# Substitutions in a minibinder against a Bdellovibrionales outer membrane beta-barrel protein

The surface this binder covers is a patch of loops and neighbouring strands on an outer membrane beta-barrel protein from a Bdellovibrionales bacterium. It mixes hydrophobic side chains with aspartates and accessible backbone.

Target sequence: MKNLILCAILIFGGLTVNAQEMAVTGGMQTTDVDTDMSGVDLSSGTGFYGGVLGFIEAGDGNYFRSGALISMRSFESNLAGGITYKAELTGIDIPLTYLMMFSENAGVYGGLKLGLNVYEGCSVSGSSLPCIDPDATGMYYSASVGGHFRFVPNFGVEVEFNLGLSEIADDVDYKSSLAAGLVYLF

The 69-residue minibinder meets the patch mainly through two helices. Its starting sequence is: NDLELLLPGSSPIAVQAARHYAYIIDILRERLEEAEKEGDEEEAEMTRFMIEVLEAKLEAVREFLRRKQ

The predicted pose of the binder on its target:
């Protein structure tokens, strides 16, 4: 316990010393999934994210880009008769990416994005039968790439593509996610 | 029998799909009986086709659930 607490203090302390910029961000995202459950078709859902990003300078216009984002995701199954099942996942996304700014206004980033599922729910439209919650994984992850663009020094947008590398729920594979949102640096 | 749909370790999304396929099939069987009673062969034929499709989907999901057990 003492060694773990000391390691956490050193990592956190080192992170705070090197941080150059902080940002709040928020936007919309899609989540696309795959399954090998016979007789079941899954499709993408929409959601939102929001939270805090930190940019730690690594020299020459390069940054480590990380943070903690509240992430709301969904995916759907089209059941016959106009009935749609929707799985709903809420969690925390932690980007672990490297940002390369090639001008004052534009850069690209790539790396990993970790997801921690905290809460799961469901809904069904077109039926009076109750829905059954998905069995979400505790953690999921993706390869992440994106663009970072600033209109002014403290305000911009990010667009991001994530390639799923894990399951996201029992018998459901994370396929991909497309995200777009605003970034406010302070 | 749908007892395996309620067992621990069953895929929740597969169970959800099977439950709704069975529900819709029951509705369609009632619709088929009415179409046959009224002599509406065009509606009866369409309804039989829909039941056949959904029964195949339901069996596919049930097979998946059996293999997972």
């Amino acid at each position: 316990m003492k060694n773990l607490i000391l390691c956490a203090i050193l990592i956190f302390g080192g992170l705070t010393v090197n941080a150059q910029e902080m940002a709040v961000t928020g936007g919309m995202q899609t989540t696309d999934v795959d399954t090998d459950m016979s007789g079941v078709d899954l499709s993408s859902g929409t959601g939102f994210y929001g939270g805090v990003l930190g940019f730690i300078e690594a020299g020459d216009g390069n940054y480590f880009r990380s943070g903690a984002l509240i992430s709301m995701r969904s995916f759907e199954s089209n059941l016959a008769g106009g009935i749609t099942y929707k799985a709903e996942l809420t969690g925390i996304d932690i980007p672990l990416t490297y940002l390369m700014m090639f001008s004052e206004n534009a850069g690209v980033y790539g790396g990993l994005k970790l997801g921690l599922n905290v809460y799961e729910g469901c809904s069904v439209s077109g039926s009076s039968l109750p829905c059954i919650d998905p069995d979400a994984t505790g953690m999921y992850y993706s390869a992440s790439v994106g663009g970072h663009f600033r209109f002014v020094p403290n305000f911009g947008v990010e667009v991001e593509f994530n390639l799923g590398l894990s399951e996201i729920a029992d018998d459901v594979d994370y396929k991909s996610s497309l995200a777009a949102g605003l970034v406010y640096l302070f | 029998n749908d007892l395996e749909l309620l067992l621990p370790g069953s895929s929740p999304i597969a169970v959800q799909a099977a439950r709704h396929y069975a529900y819709i099939i029951d509705i369609l069987r009632e619709r088929l009986e009415e179409a046959e009673k009224e002599g509406d062969e065009e509606e009866a034929e369409m309804t039989r086709f829909m039941i056949e499709v959904l029964e195949a989907k339901l069996e596919a999901v049930r097979e998946f659930l059996r293999r997972k057990q």

All structures and binding outcomes here come from computation, not experiment. Each mutant is compared with the parent sequence, meaning the best design so far.

## Y21I, A60S and F64Y

Together, Y21I, A60S and F64Y are predicted to weaken binding. In the parent sequence, Y21 hydrogen-bonds to the backbone of target G39, A60 rests against target S38, and F64 covers target M37 and D171. The mutant cannot be placed reliably. Isoleucine lacks tyrosine's hydroxyl, which may contribute. The starting design stays.

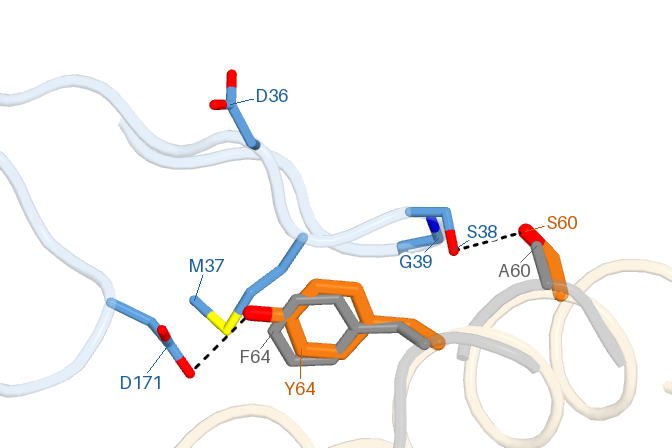
F64Y and A60S near target M37, S38 and D171, with old side chains gray, new ones orange and target residues blue. In every panel, a dashed line is a polar contact in that particular model; some don't hold up in repeat predictions, and the text doesn't count them.

## Q16V and H20K

The pair Q16V and H20K is expected to hurt badly. Binder Q16 lies against target Y85 and C131 and hydrogen-bonds to the I132 backbone, while binder H20 touches target L79, I83 and L129. No dependable pose emerges, plausibly because valine cannot make glutamine's bond and lysine brings charge to a hydrophobic patch.

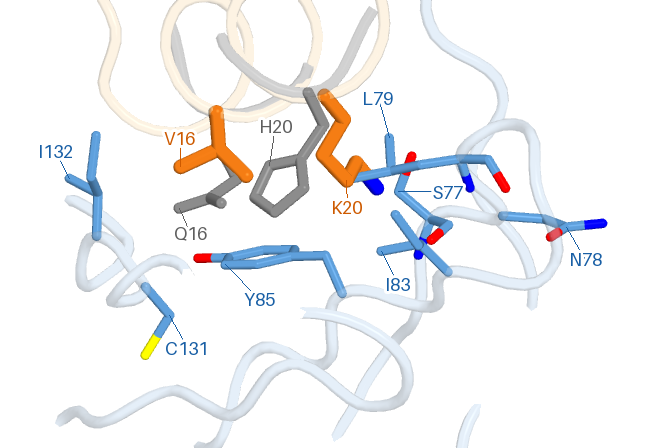
H20K and Q16V laid onto the parent's pose, near target L79, I83, Y85 and I132.

## R19T, H20V and F64W

Combining R19T, H20V and F64W is predicted to strengthen binding. T19 gives up arginine's contact with target I132. V20 keeps target L79 and I83 but drops histidine's hydrogen bond to S127. W64 retains target M37 and D171, adds S38 and hydrogen-bonds to the D36 backbone, which phenylalanine's ring cannot do. Binder Q16 also gains a bond to the backbone of target P130.

The larger indole and the nonpolar valine may both suit their surroundings, though their effects cannot be separated. This mutant becomes the parent sequence.

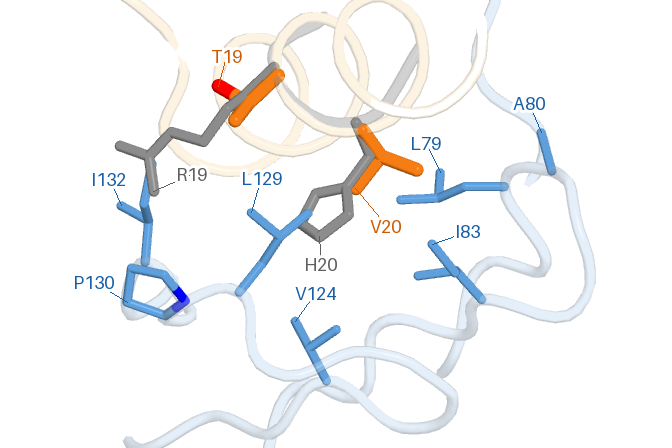
H20V and R19T beside target L79, I83, L129 and I132.

## S11W, K57L and V61T

S11W with K57L and V61T is predicted to be strongly deleterious. Binder S11 sits against target D171, V61 meets target G39, and K57 only grazes the surface. The mutant's placement is uncertain, but tryptophan may be too bulky for serine's spot.

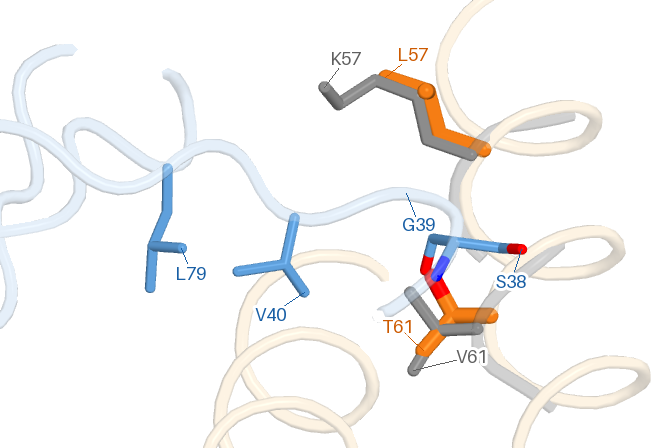
K57L and V61T superimposed on the parent's pose, with target S38, G39, V40 and L79.

## Q16H, A17V and Y21W

Binding is predicted to weaken sharply with Q16H, A17V and Y21W. Binder A17 has little contact, whereas Q16 bonds to the target backbone at P130 and I132, and Y21 does so at G39. No convincing complex forms. Histidine and tryptophan can donate hydrogen bonds, but probably not with the same geometry.

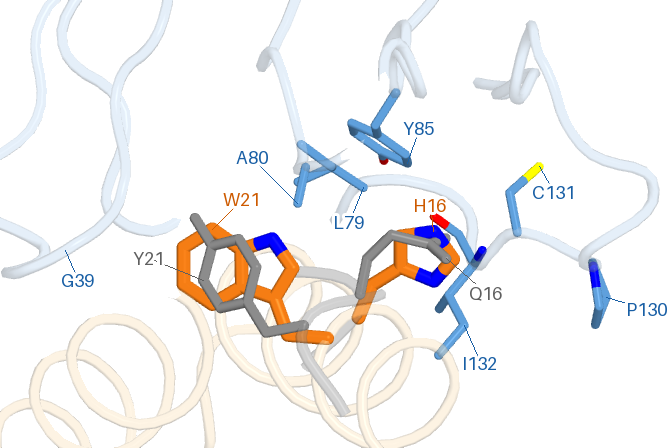
Q16H and Y21W among target G39, L79, P130 and I132.

## S11D, Y21H and K57T

Introducing S11D, Y21H and K57T is expected to hurt considerably. Without a trustworthy pose, the old contacts are the only guide: aspartate at binder position 11 could repel target D171, and histidine may be too short to replace tyrosine's bond to target G39.

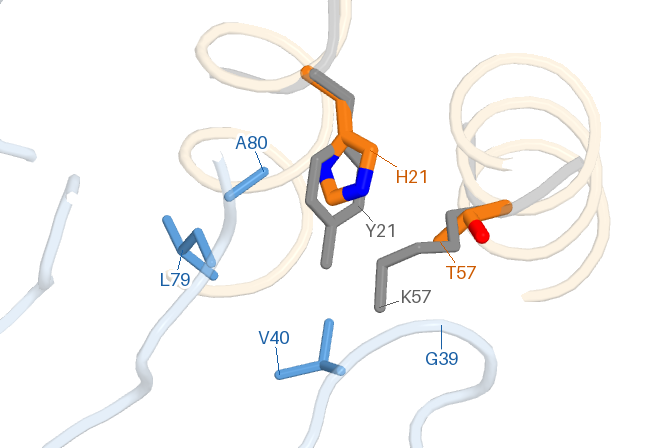
Y21H and K57T overlaid on the parent's pose, near target G39, L79 and A80.

## P12Y, V15I and W64K

The mutant carrying P12Y, V15I and W64K is predicted to be highly deleterious. In the parent sequence, P12 touches target D135, V15 touches target I132, and W64 spans target M37, S38 and D171. The new contacts are unresolved. Lysine might suit the nearby aspartates, but it lacks the indole's broad packing face.

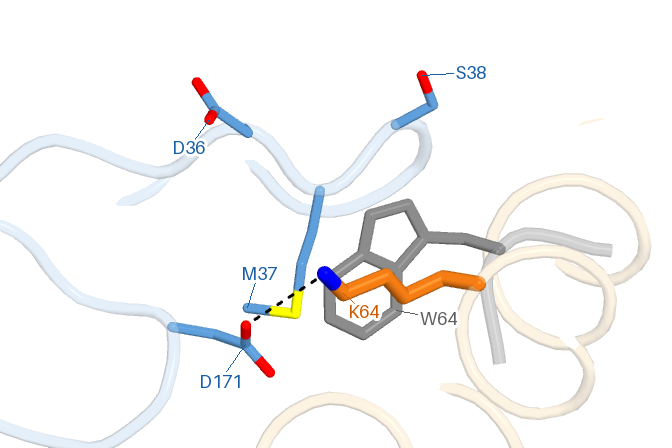
W64K with target D36, M37, S38 and D171.

## A17V and V20I

A17V and V20I are predicted to weaken binding. V17 settles against target V40 and L79, which alanine hardly reaches, and I20 keeps valine's partners, target L79 and I83. Elsewhere, binder I13 and V61 gain packing, while S11 loses it with target D171 and Y21 with target A80. Extra bulk may shift the helix, but the contacts give no clear explanation.

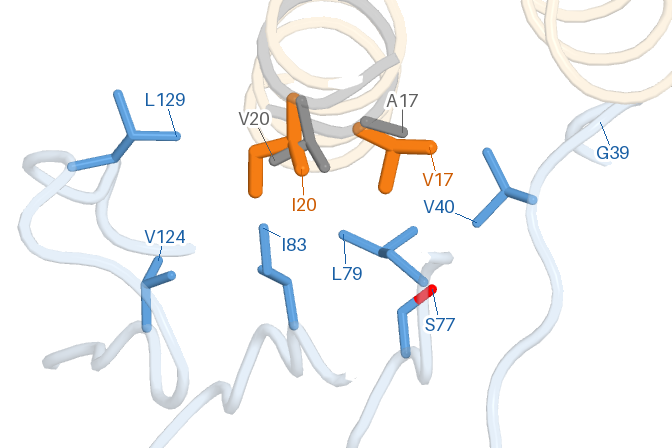
V20I and A17V near target V40, L79 and I83.

## A22R and I24S

A22R plus I24S is expected to help. Position 22 makes no lasting target contact before or after, and serine only brushes target A80 and I83, where isoleucine sits snugly.

The benefit may be indirect. Binder A17 now meets target L79, Y23 meets target S127, and K57 hydrogen-bonds to the backbone of target L79, although binder Y21 and V61 lose some packing. Both substitutions enter the parent sequence.

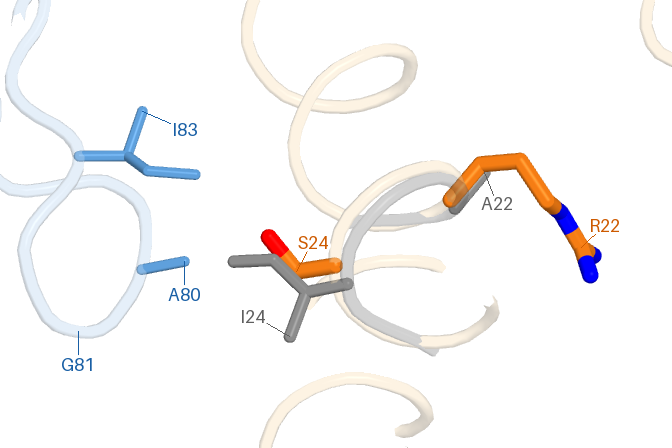
I24S and A22R with target A80, G81 and I83.

## P12R, Y21W and L54F

As a set, P12R, Y21W and L54F are predicted to be deleterious. R12 forms a salt bridge with target E120, and F54 touches target A80 as leucine does. W21 trades tyrosine's hydrogen bond to target G39 for one to the L79 backbone. Meanwhile, binder K57 and V61 lose their bonds to target L79 and S38, respectively, which may outweigh the new charge pair.

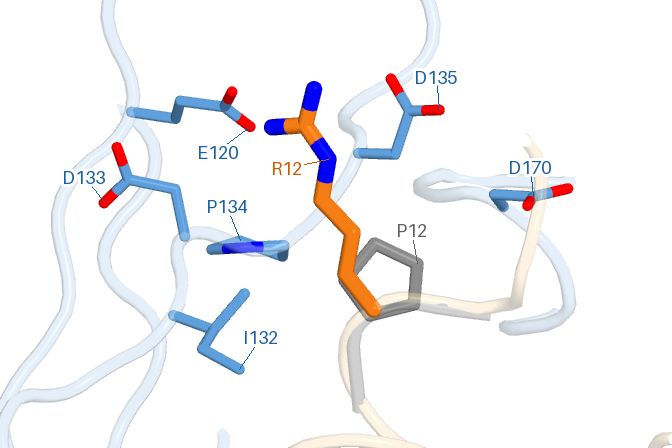
P12R beside target E120, I132 and D135.

## P12A, Y21N and K68R

P12A, Y21N and K68R are predicted to weaken binding greatly, and the mutant finds no settled position. Alanine offers less surface than proline to target P134 and D135, and asparagine probably cannot span target G39 and L79 like tyrosine. Arginine keeps the charge that pairs with target D170 and D171, making it a less obvious suspect.

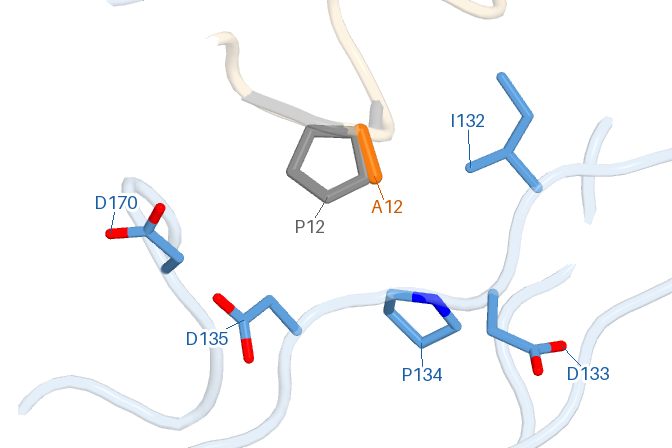
P12A near target P134, D135 and D170.

## I13T, R67A and K68F

The substitutions I13T, R67A and K68F are expected to hurt severely. The binder changes pose: T13 meets target V24 and F186 instead of isoleucine's partners M37, F75, Y85 and P134. Neither A67 nor F68 holds a target contact, so lysine's salt bridges to target D170 and D171 disappear. Losing hydrophobic bulk and charge pairing together may dislodge the binder.

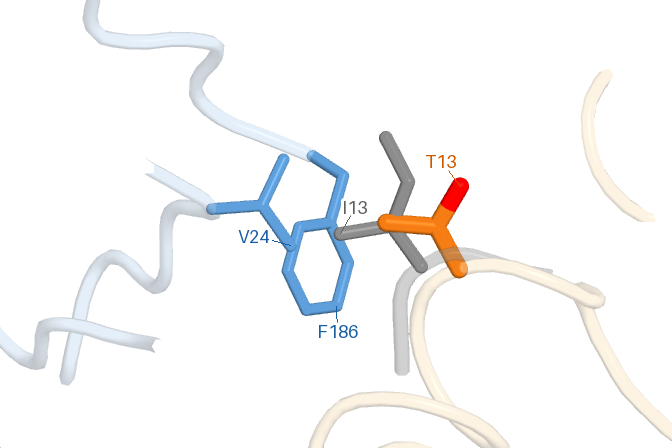
I13T near target V24 and F186, with the old binder laid onto the new pose.

## P12L, Q16I and K57Y

A strongly deleterious effect is predicted for P12L, Q16I and K57Y. No reliable arrangement appears. Isoleucine cannot reproduce glutamine's hydrogen bonds to target P130 and I132, and the other changes may disturb proline's fit at target P134 and lysine's bond to target L79.

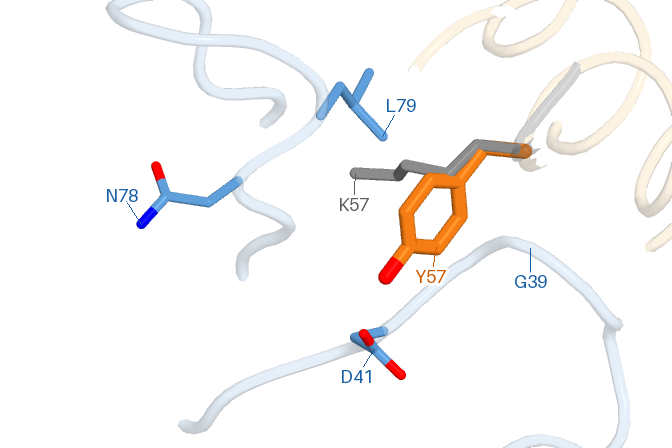
K57Y placed on the parent's pose, near target G39, D41, N78 and L79.

## V20F, K57Q and A60V

With V20F, K57Q and A60V, binding is predicted to weaken. The binder relocates: position 20 leaves target L79 and I83 for a patch including V52, L69 and I70, Q57 bonds to target S66 and G67, and V60 meets target Q20. The larger residues at 20 and 60 may not fit the original site.

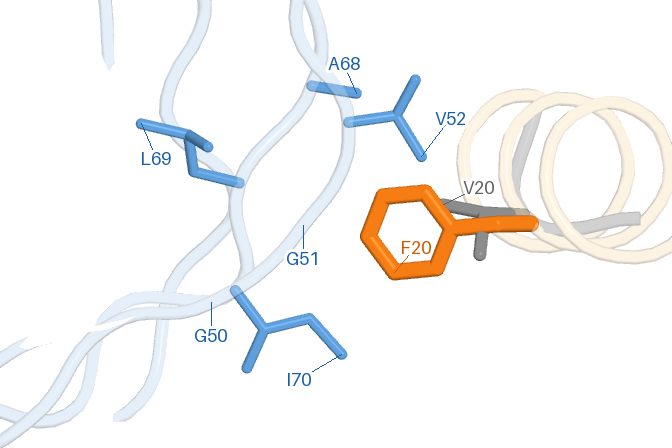
V20F near target V52, L69 and I70, with the old binder superimposed on the new pose.

## A14F, Q16M and L54Y

A14F, Q16M and L54Y are expected to hurt a great deal, leaving the pose undetermined. Methionine approximates glutamine's size but lacks its hydrogen-bonding amide. The new rings might also crowd target M37, which binder A14 skims, and target A80, where binder L54 rests.

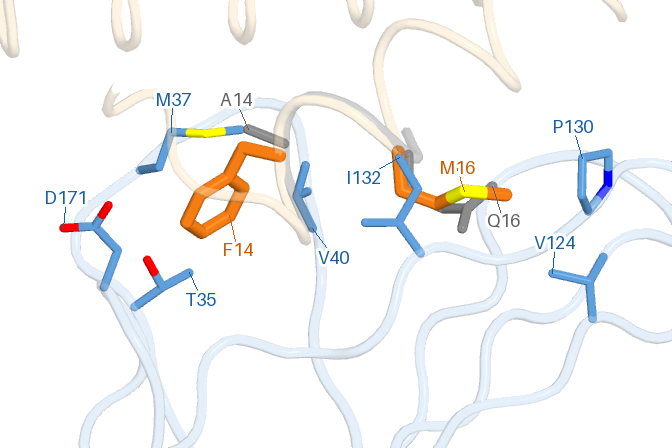
Q16M and A14F among target M37, P130 and I132.

## L7A, S24Y and V61A

The combination of L7A, S24Y and V61A is predicted to be beneficial. Y24 lies against target A80 and G81, where serine makes little contact. Binder position 7 stays off the interface, and A61 only skims target S38 and G39, without valine's backbone bond to S38. Binder S11, A17 and Y23 lose some packing.

A flat ring over small target residues is a plausible gain, though it is not tested alone. All three substitutions are carried forward.

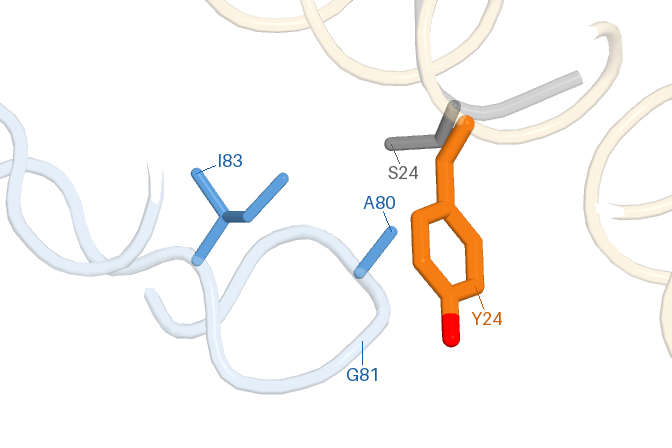
S24Y beside target A80, G81 and I83.

## Y21A and W64M

Pairing Y21A with W64M is predicted to weaken binding substantially. In the parent sequence, Y21 bonds to target G39 and covers L79 and A80, while W64 lies across target D36, M37 and D171. The mutant has no credible placement, probably reflecting the lost rings and hydroxyl, and is discarded.

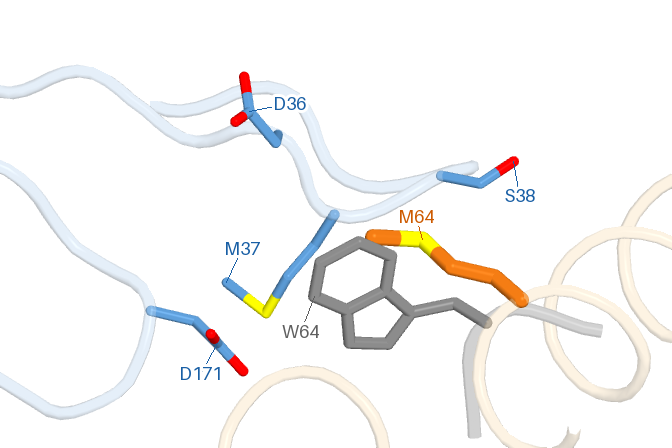
W64M with target D36, M37, S38 and D171.

## The resulting design

The best design overall carries L7A, R19T, H20V, A22R, I24Y, V61A and F64W. It has a confidently modelled interface and is predicted to bind far better than the start.

Final sequence: NDLELLAPGSSPIAVQAATVYRYYIDILRERLEEAEKEGDEEEAEMTRFMIEVLEAKLEAAREWLRRKQ

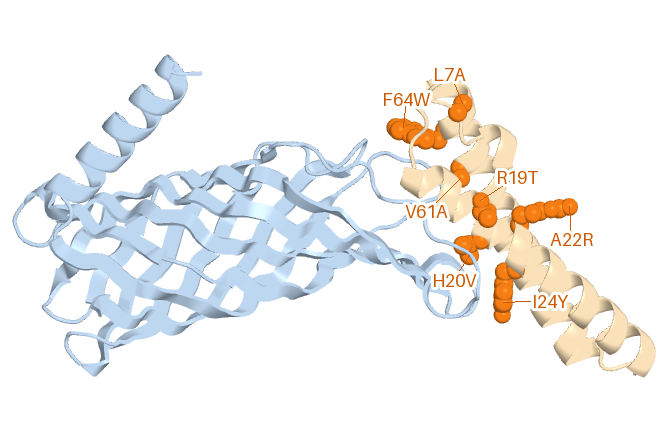
The final complex, with the target pale blue, the binder pale orange and side chains that differ from the start as orange spheres.

## What this target wants

The predictions favor side chains that combine packing with hydrogen bonds to the target backbone: glutamine at binder position 16 for target P130 and I132, and tyrosine at 21 for target G39. Every mutant replacing either fares worse, although always alongside other substitutions.

Around them, the favored binder has P12 against target P134 and D135, hydrophobic I13 among target M37, F75 and Y85, and compact V20 against target L79 and I83. It carries aromatics at 24, over target A80 and G81, and at 64, where tryptophan covers target M37. Small polar S11 and positive K68 complement target D171, while K57 bonds to the backbone of target L79.

The predictions argue against extra bulk at binder positions 17 and 20, a large or acidic residue at 11, and removing the ring at 64. They also disfavor gaining new contacts at the expense of the established backbone hydrogen bonds.